Antibody edits and predicted binding to a DUF982 domain-containing protein

The surface that the binder covers on its target, a DUF982 domain-containing protein from Hyphomicrobiales, comprises an exposed strand, a neighbouring helix and the C-terminal region. The binder is an antibody Fv. Nothing here has been made or tested, and all structures and outcomes are computed.

Target: MNDRLWSEAVIIEAPGRQLRVESTRDAEICLRRYWPLKDGRALNLAREACQRALSGSASPDSARRAFVEAAREAEFEIRSWS

Starting design: VH: QVQLQESGPGLVKPSETLSLTCTVSGGSISSSNYLWGWIRQPPGKGLEWIGSISYSGSTNYNPSLKSRVTISVDTSKNQFSLKMNSMTAADTAVYYCARQGVLITISSGKFSPGEADYWGQGTLVTVSS VL: QSALTQPPSVSGAPGQRVAISCTGSSANIGGGSGVHWYQQLPRTAPKLLIYGNNKRPSGVPDRFSGSQSGTSASLVITGLQPEDEADYFCQSLDFSTDAAVFGTGTKVTVL

The two are predicted to dock like this:
Amino acid sequence: MNDRLWSEAVIIEAPGRQLRVESTRDAEICLRRYWPLKDGRALNLAREACQRALSGSASPDSARRAFVEAAREAEFEIRSWS
Amino acid sequence: QVQLQESGPGLVKPSETLSLTCTVSGGSISSSNYLWGWIRQPPGKGLEWIGSISYSGSTNYNPSLKSRVTISVDTSKNQFSLKMNSMTAADTAVYYCARQGVLITISSGKFSPGEADYWGQGTLVTVSS
Amino acid sequence: QSALTQPPSVSGAPGQRVAISCTGSSANIGGGSGVHWYQQLPRTAPKLLIYGNNKRPSGVPDRFSGSQSGTSASLVITGLQPEDEADYFCQSLDFSTDAAVFGTGTKVTVL
Repeated sequence: MNDRLWSEAVIIEAPGRQLRVESTRDAEICLRRYWPLKDGRALNLAREACQRALSGSASPDSARRAFVEAAREAEFEIRSWS
Repeated sequence: QVQLQESGPGLVKPSETLSLTCTVSGGSISSSNYLWGWIRQPPGKGLEWIGSISYSGSTNYNPSLKSRVTISVDTSKNQFSLKMNSMTAADTAVYYCARQGVLITISSGKFSPGEADYWGQGTLVTVSS
Repeated sequence: QSALTQPPSVSGAPGQRVAISCTGSSANIGGGSGVHWYQQLPRTAPKLLIYGNNKRPSGVPDRFSGSQSGTSASLVITGLQPEDEADYFCQSLDFSTDAAVFGTGTKVTVL
């Protein structure tokens, strides 16, 4: 499993807390353990993108982009800026 | 509405240990959504975060104070406490307890302090012989 | 303590606009957890004024607004009123030390 730091971390705001996500493995944990939705198009695409990146068949940044879209679908606020 | 109240001695001798307690009312200290923090302000000066504790006892401290600070929580009493060893005149300040938001770093499970949305009134602690 | 830099004082006449800068680094403000602002009236505890860069808690007038760009943040007060005369502090998480860090503080004077 390939797990490298993303070029830029993502901070998402859930009710009552913020979650700092720095890698594809962190994103996979969020999508599995901390996710308010049980289903969703962007959620399913993000889970697939994380698995492909962890297996080395896709870039970590592609998993990051998919995770951000899943977070938007779930109505998290995203506090990433550079 | 959540309220916080500091209690403890207002005078501490040099080299002695400060011990303060914060009592939380109108809400439970046992929430995973918050950290419980200590912040101080020397007279006429700025704010300095001392440290924070989760309901489960996980702590985070200001690196400059870490060697002499212990924060603890007693969920059965809805209280958290500050102990600061080796007090000097430079430690004279108003000490505030506060409720803080939390940031969770997924890779480590670490809780980090956020915004302080409720503050106690503060208690002046003077270090003098 | 690593402190965020604020101007020591700013002033304005009633009705005017003042802005308070808060300058940090990529390790704190630039880390994206959000910048928080506190108002401290004389002889009182600080009060949360803005959180997460630009959000107002219930009861805070909309003449207070905040923003963040890069490694800096700003608090803006429009329609300045006499009761706004206070000290203002910014705060961020510093990711290198995992510590909350406050700004140096700004005294706002209403002329």

Numbering is sequential along each chain. Binder residues are labelled heavy-chain or light-chain, and all others belong to the target. Initially, heavy-chain CDR3 pairs backbone to backbone with Gln18 and Arg20, while the light chain reaches Glu13, Gln18, Arg20, Glu77 and Arg79. Each trial edits the current lead, the best design so far, and is compared with it.

Trial 1 combines heavy-chain I104L, I106E and S107E, and the predicted interaction suffers greatly. No reliable pose emerges. Heavy-chain Ile106 normally rests against Leu19, Asp26, Ile29, Cys30 and Tyr34, and heavy-chain Ser107 hydrogen-bonds to Glu22 and Asp26. Two carboxylates plausibly suit this partly greasy, partly acidic patch poorly.

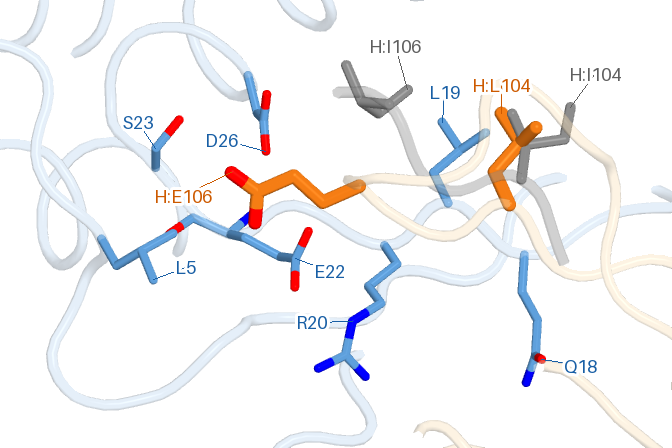
Heavy-chain I104L and I106E, overlaid on the earlier pose near Leu19, Arg20 and Asp26, with old side chains gray, new ones orange and target residues blue. Dashes in these pictures mark polar contacts in a single prediction; only those that persist from model to model count as bonds in the text.

In trial 2, the variant with heavy-chain I106F and light-chain F95I is predicted to bind far less strongly. Its placement is uncertain. A phenyl ring may fit the helix poorly, although the light-chain edit also removes the ring lying against Arg20.

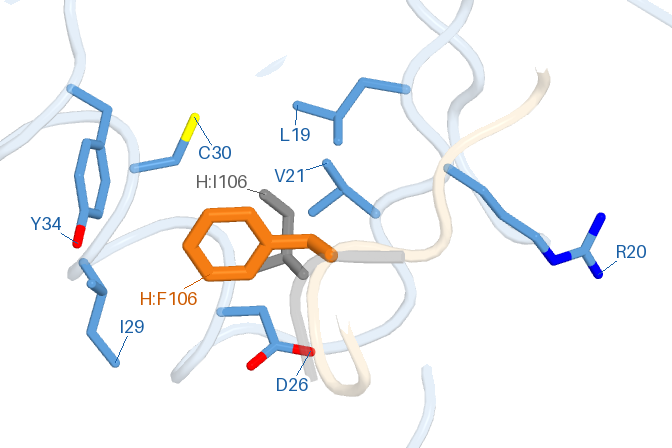
Heavy-chain I106F beside Leu19, Ile29 and Cys30.

The predicted effect of heavy-chain V102I and T105E in trial 3 is an improvement. Isoleucine keeps valine's contacts with Arg17 and Gln18. Glutamate forms a salt bridge with Arg20, which threonine only grazed, but sits near the like-charged Glu22, and heavy-chain Ser107 loses its bond there. Either edit could be responsible, and both carry forward.

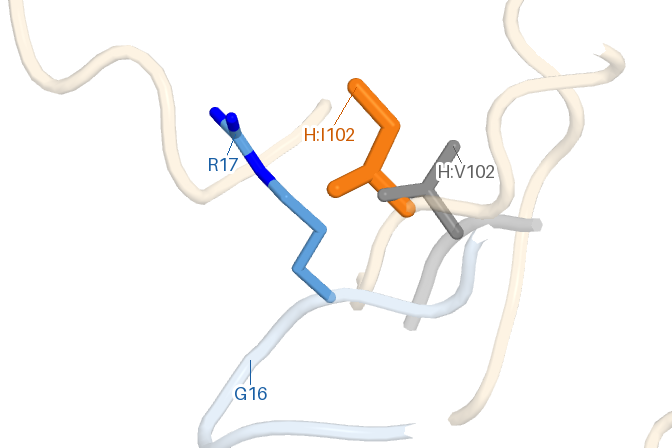
Heavy-chain V102I beside Gly16 and Arg17.

With heavy-chain G101P and light-chain G30R and G32S swapped in for trial 4, the design is expected to be a much weaker binder. It has no dependable pose. The three glycines only brush the target, so their replacements may disturb loop shape.

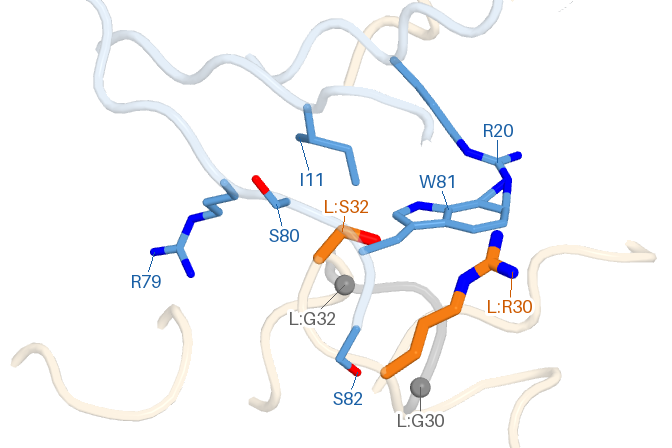
Light-chain G30R and G32S, overlaid on the earlier pose near Ile11, Arg79 and Ser82.

Trial 5 introduces heavy-chain I104E, E105T and F111Y, and the modelled interaction benefits. The new glutamate keeps isoleucine's backbone bonds and Leu19 contact, gives up Tyr34 and forms a salt bridge with Arg17. Tyrosine, where phenylalanine had no consistent contact, packs against and hydrogen-bonds to the same arginine. Restoring threonine removes the Arg20 salt bridge, while heavy-chain Ser107 regains Glu22. Better engagement of Arg17 is a likely explanation, and this variant becomes the current lead.

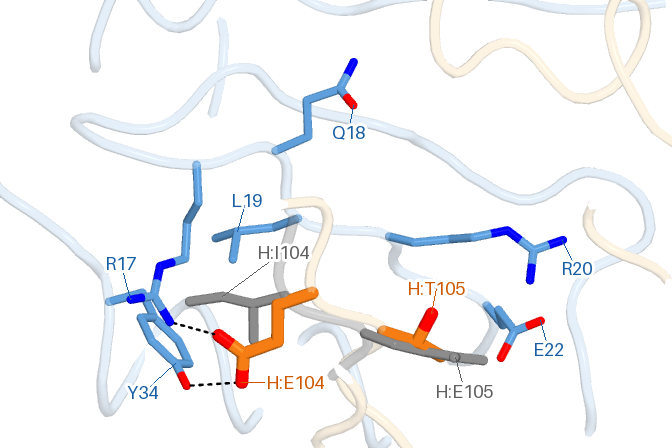
Heavy-chain I104E and E105T beside Arg17, Arg20 and Glu22.

The trial 6 variant, with heavy-chain L103I and light-chain G30E and S33N, is computed to bind much less strongly. Leucine spans Ile11, Gln18 and Arg20, whereas isoleucine reaches only Gln18. The glutamate finds no stable partner. Asparagine adds hydrogen bonds to Arg20 and Arg79, but these apparently do not compensate.

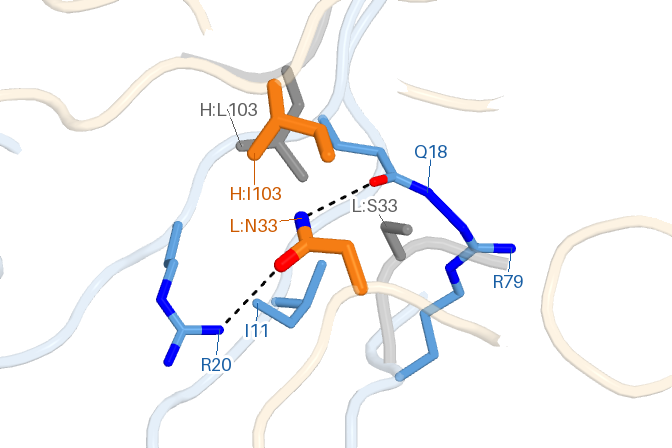
Light-chain S33N and heavy-chain L103I beside Ile11, Gln18 and Arg20.

The effect of heavy-chain N33Q and I102V with light-chain K55P in trial 7 is a large reduction in predicted binding. Both heavy-chain positions keep their contacts. Proline removes the lysine's salt bridge to Glu77 and may distort light-chain CDR2, making it the likeliest cause.

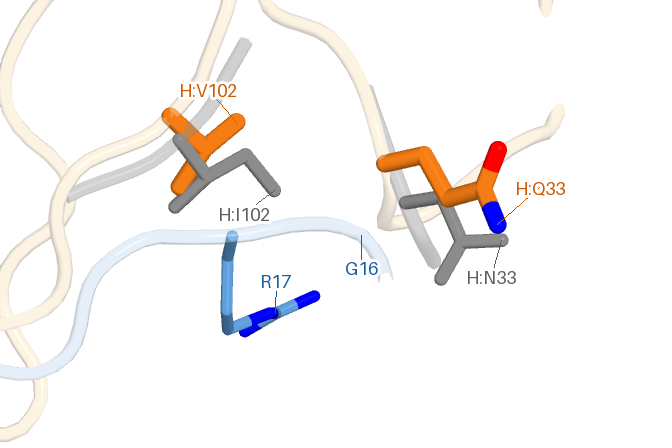
Heavy-chain I102V and N33Q beside Gly16 and Arg17.

Trial 8 swaps in heavy-chain L103V and light-chain S33P, leaving a far weaker predicted binder. Proline retains a backbone bond to Gln18 and adds contacts with Ile11 and Arg79. Valine loses Ile11 and Arg20, as isoleucine did, suggesting that branching next to the backbone limits reach here.

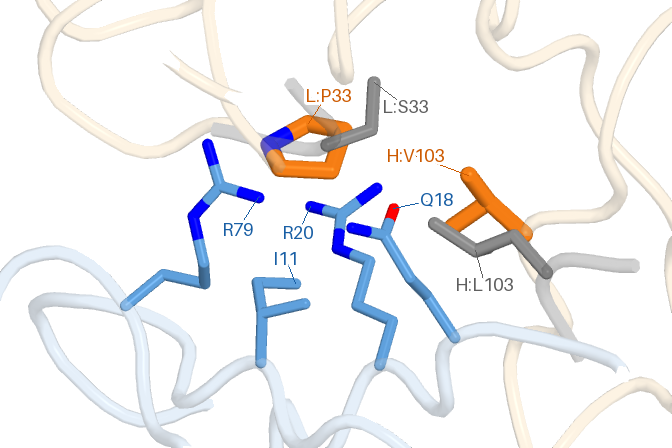
Light-chain S33P and heavy-chain L103V beside Ile11, Gln18 and Arg20.

With heavy-chain E104R alone in trial 9, the computed interaction suffers severely. The backbone bonds survive, but the Arg17 salt bridge and this residue's Leu19 contact disappear, and heavy-chain Tyr111 leaves Arg17. A positive charge facing that arginine probably disrupts the whole cluster.

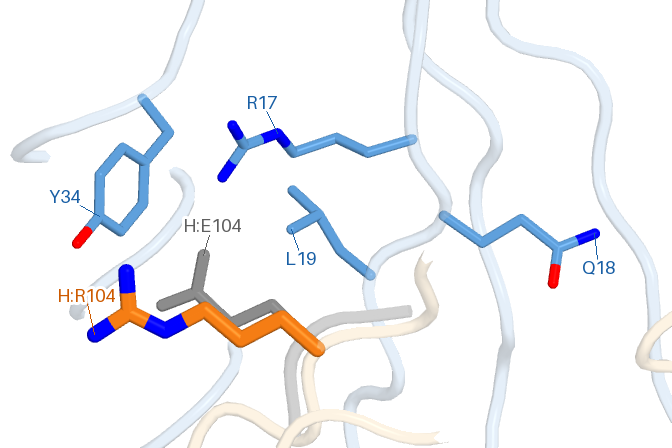
Heavy-chain E104R beside Arg17, Gln18 and Leu19.

The light-chain N53D variant of trial 10 is predicted to bind more strongly. Asparagine scarcely meets Arg79, whereas the similarly sized aspartate forms a salt bridge with it. Light-chain Gly30 and Gly31 also gain backbone hydrogen bonds to Trp81 and Arg20, suggesting better seating of the light chain. This variant becomes the current lead.

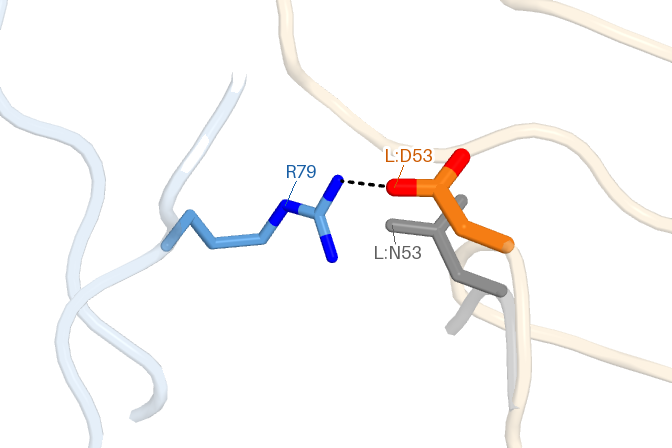
Light-chain N53D beside Arg79.

In trial 11, the expected effect of heavy-chain L103A with light-chain G30F and K55S is a steep reduction in binding. No convincing pose remains. Alanine is probably too short to cover Gln18 and Arg20, and serine cannot replace the salt bridge to Glu77, but the causes cannot be separated.

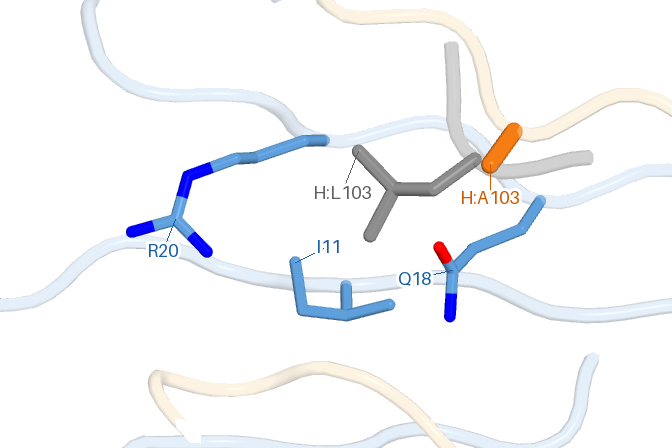
Heavy-chain L103A beside Ile11, Gln18 and Arg20.

Swapping in light-chain G31A and D53N for trial 12 gives a weaker predicted binder. The Arg79 salt bridge goes, along with light-chain CDR1 backbone bonds to Arg20, Arg79 and Trp81. This largely reverses trial 10, so the alanine's own effect is unclear.

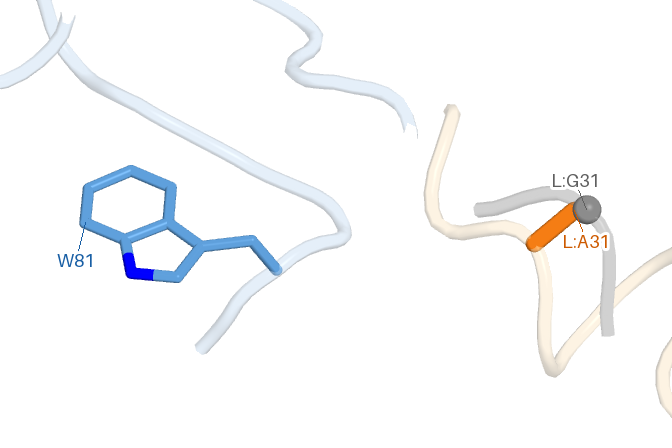
Light-chain G31A near Trp81.

Trial 13 makes light-chain F95E, and the modelled interaction suffers. Glutamate still packs against Arg20 and adds a salt bridge, but light-chain Gly31 loses its bond to that residue. The flat ring may hold the arginine in a more useful position than an opposite charge does.

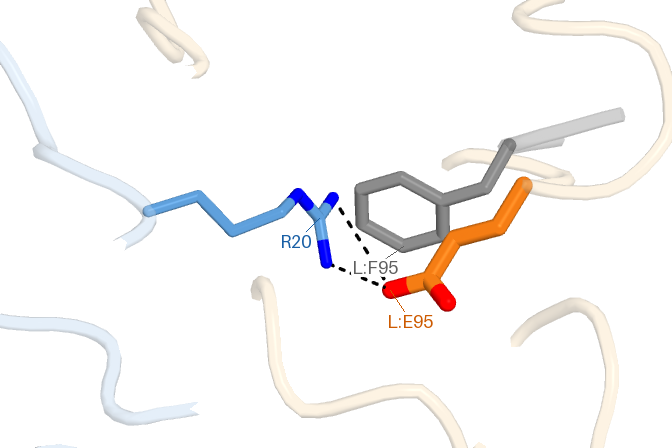
Light-chain F95E beside Arg20.

The light-chain G30Y variant in trial 14 is expected to bind about as strongly as the current lead. Tyrosine trades the backbone bond to Trp81 for packing against it and a hydrogen bond to Glu8. The exchange appears even, and the glycine stays.

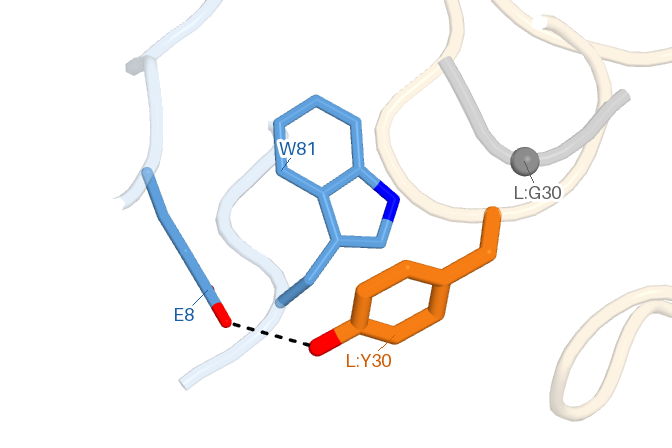
Light-chain G30Y beside Glu8 and Trp81.

The predicted effect of heavy-chain N33K and light-chain G34Y in trial 15 is a reduction in binding. Lysine keeps the Gly16 contact but brings positive charge near Arg17. Tyrosine adds contacts with Glu13, Gln18 and Arg79, yet neighbouring light-chain backbone bonds to Gln18 and Arg20 vanish, suggesting that its bulk displaces the loop.

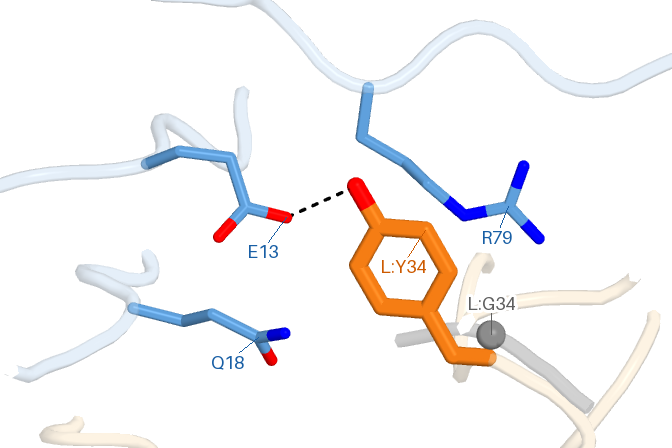
Light-chain G34Y beside Glu13, Gln18 and Arg79.

With heavy-chain I102L and light-chain G52R and F95L swapped in, trial 16 is modelled to bind much like the current lead. The heavy-chain leucine preserves isoleucine's contacts, and arginine exchanges a backbone bond to Arg79 for a salt bridge with Glu13. The light-chain leucine only skims Arg20, and heavy-chain Tyr111 releases Arg17. Gains and losses may cancel, and none of these edits is kept.

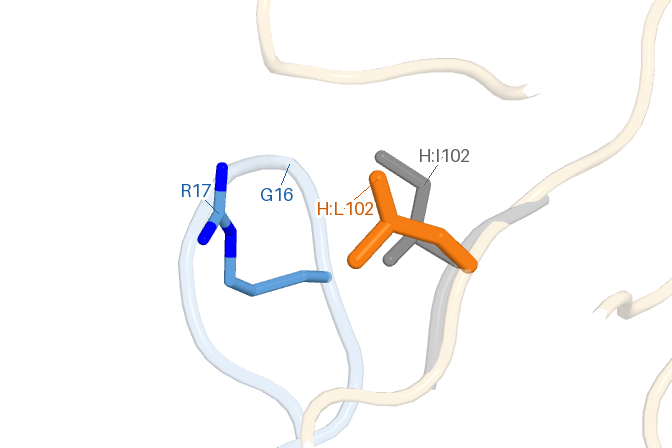
Heavy-chain I102L beside Gly16 and Arg17.

Trial 17 pairs heavy-chain L103R with I106F, and the predicted interaction suffers heavily. Arginine hydrogen-bonds to Gln18 but loses Arg20, perhaps through repulsion. Phenylalanine still touches the helix but loses Leu19 and the backbone bond to Arg20, suggesting that the ring pushes the loop off the strand.

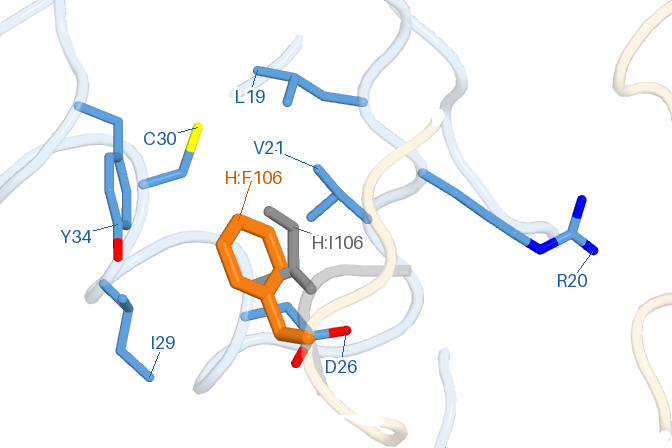
Heavy-chain I106F beside Leu19, Arg20 and Ile29.

In trial 18, the light-chain S33W variant is computed to bind far less strongly. Tryptophan gives up serine's backbone bond to Gln18 and packs against Arg20, while light-chain Phe95 loses Arg20 and light-chain Gly30 loses Trp81. The large ring probably crowds its neighbours out of place.

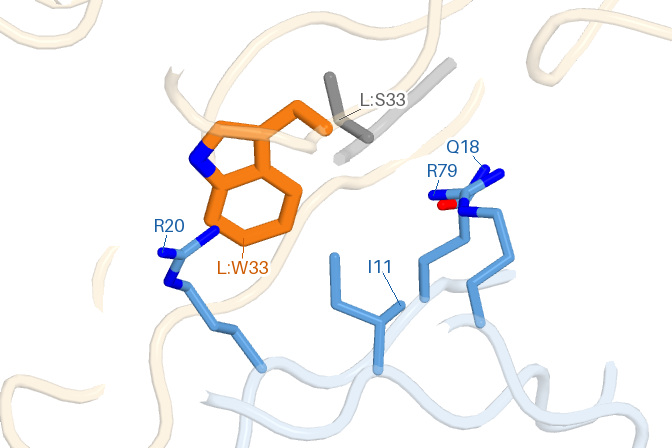
Light-chain S33W beside Ile11, Gln18, Arg20 and Arg79.

The best design is that of trial 10, carrying heavy-chain V102I, I104E and F111Y and light-chain N53D. It is predicted to bind far better than the starting design, with a confidently modelled interface.

Final design: VH: QVQLQESGPGLVKPSETLSLTCTVSGGSISSSNYLWGWIRQPPGKGLEWIGSISYSGSTNYNPSLKSRVTISVDTSKNQFSLKMNSMTAADTAVYYCARQGILETISSGKYSPGEADYWGQGTLVTVSS VL: QSALTQPPSVSGAPGQRVAISCTGSSANIGGGSGVHWYQQLPRTAPKLLIYGDNKRPSGVPDRFSGSQSGTSASLVITGLQPEDEADYFCQSLDFSTDAAVFGTGTKVTVL

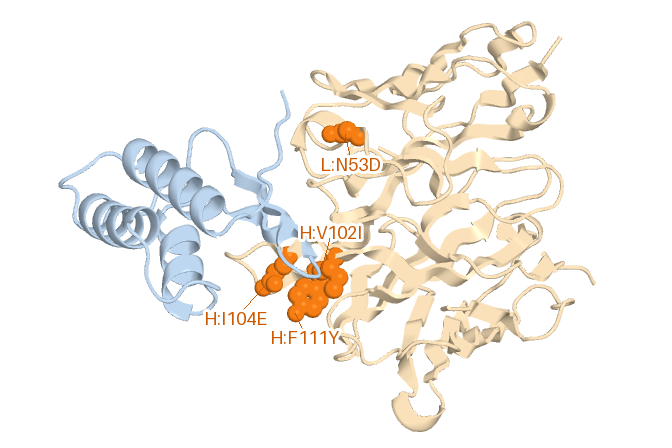
The final complex, with the target pale blue, the binder pale orange and side chains that differ from the start as orange spheres.

For this target, the predictions favor a heavy-chain CDR3 that pairs with the backbone at Gln18 and Arg20. Along the heavy chain, they favor an aliphatic residue at 102, glutamate at 104 and tyrosine at 111 around Arg17, leucine at 103 across Gln18 and Arg20, isoleucine at 106 against Leu19 and the helix, and serine at 107 toward Glu22. Every variant replacing heavy-chain Leu103 or Ile106 fares far worse, though always with other edits present.

On the light chain, the predictions favor aspartate at 53 for Arg79, lysine at 55 for Glu77, phenylalanine at 95 against Arg20, and small residues at 31 to 34, although 30 tolerates tyrosine. They argue against positive charge facing Arg17, bulk at light-chain 33, and added contacts that cost backbone hydrogen bonds to the strand. Acidic side chains are favored only selectively, since they accompany lasting gains at Arg17 and Arg79 but not at Arg20.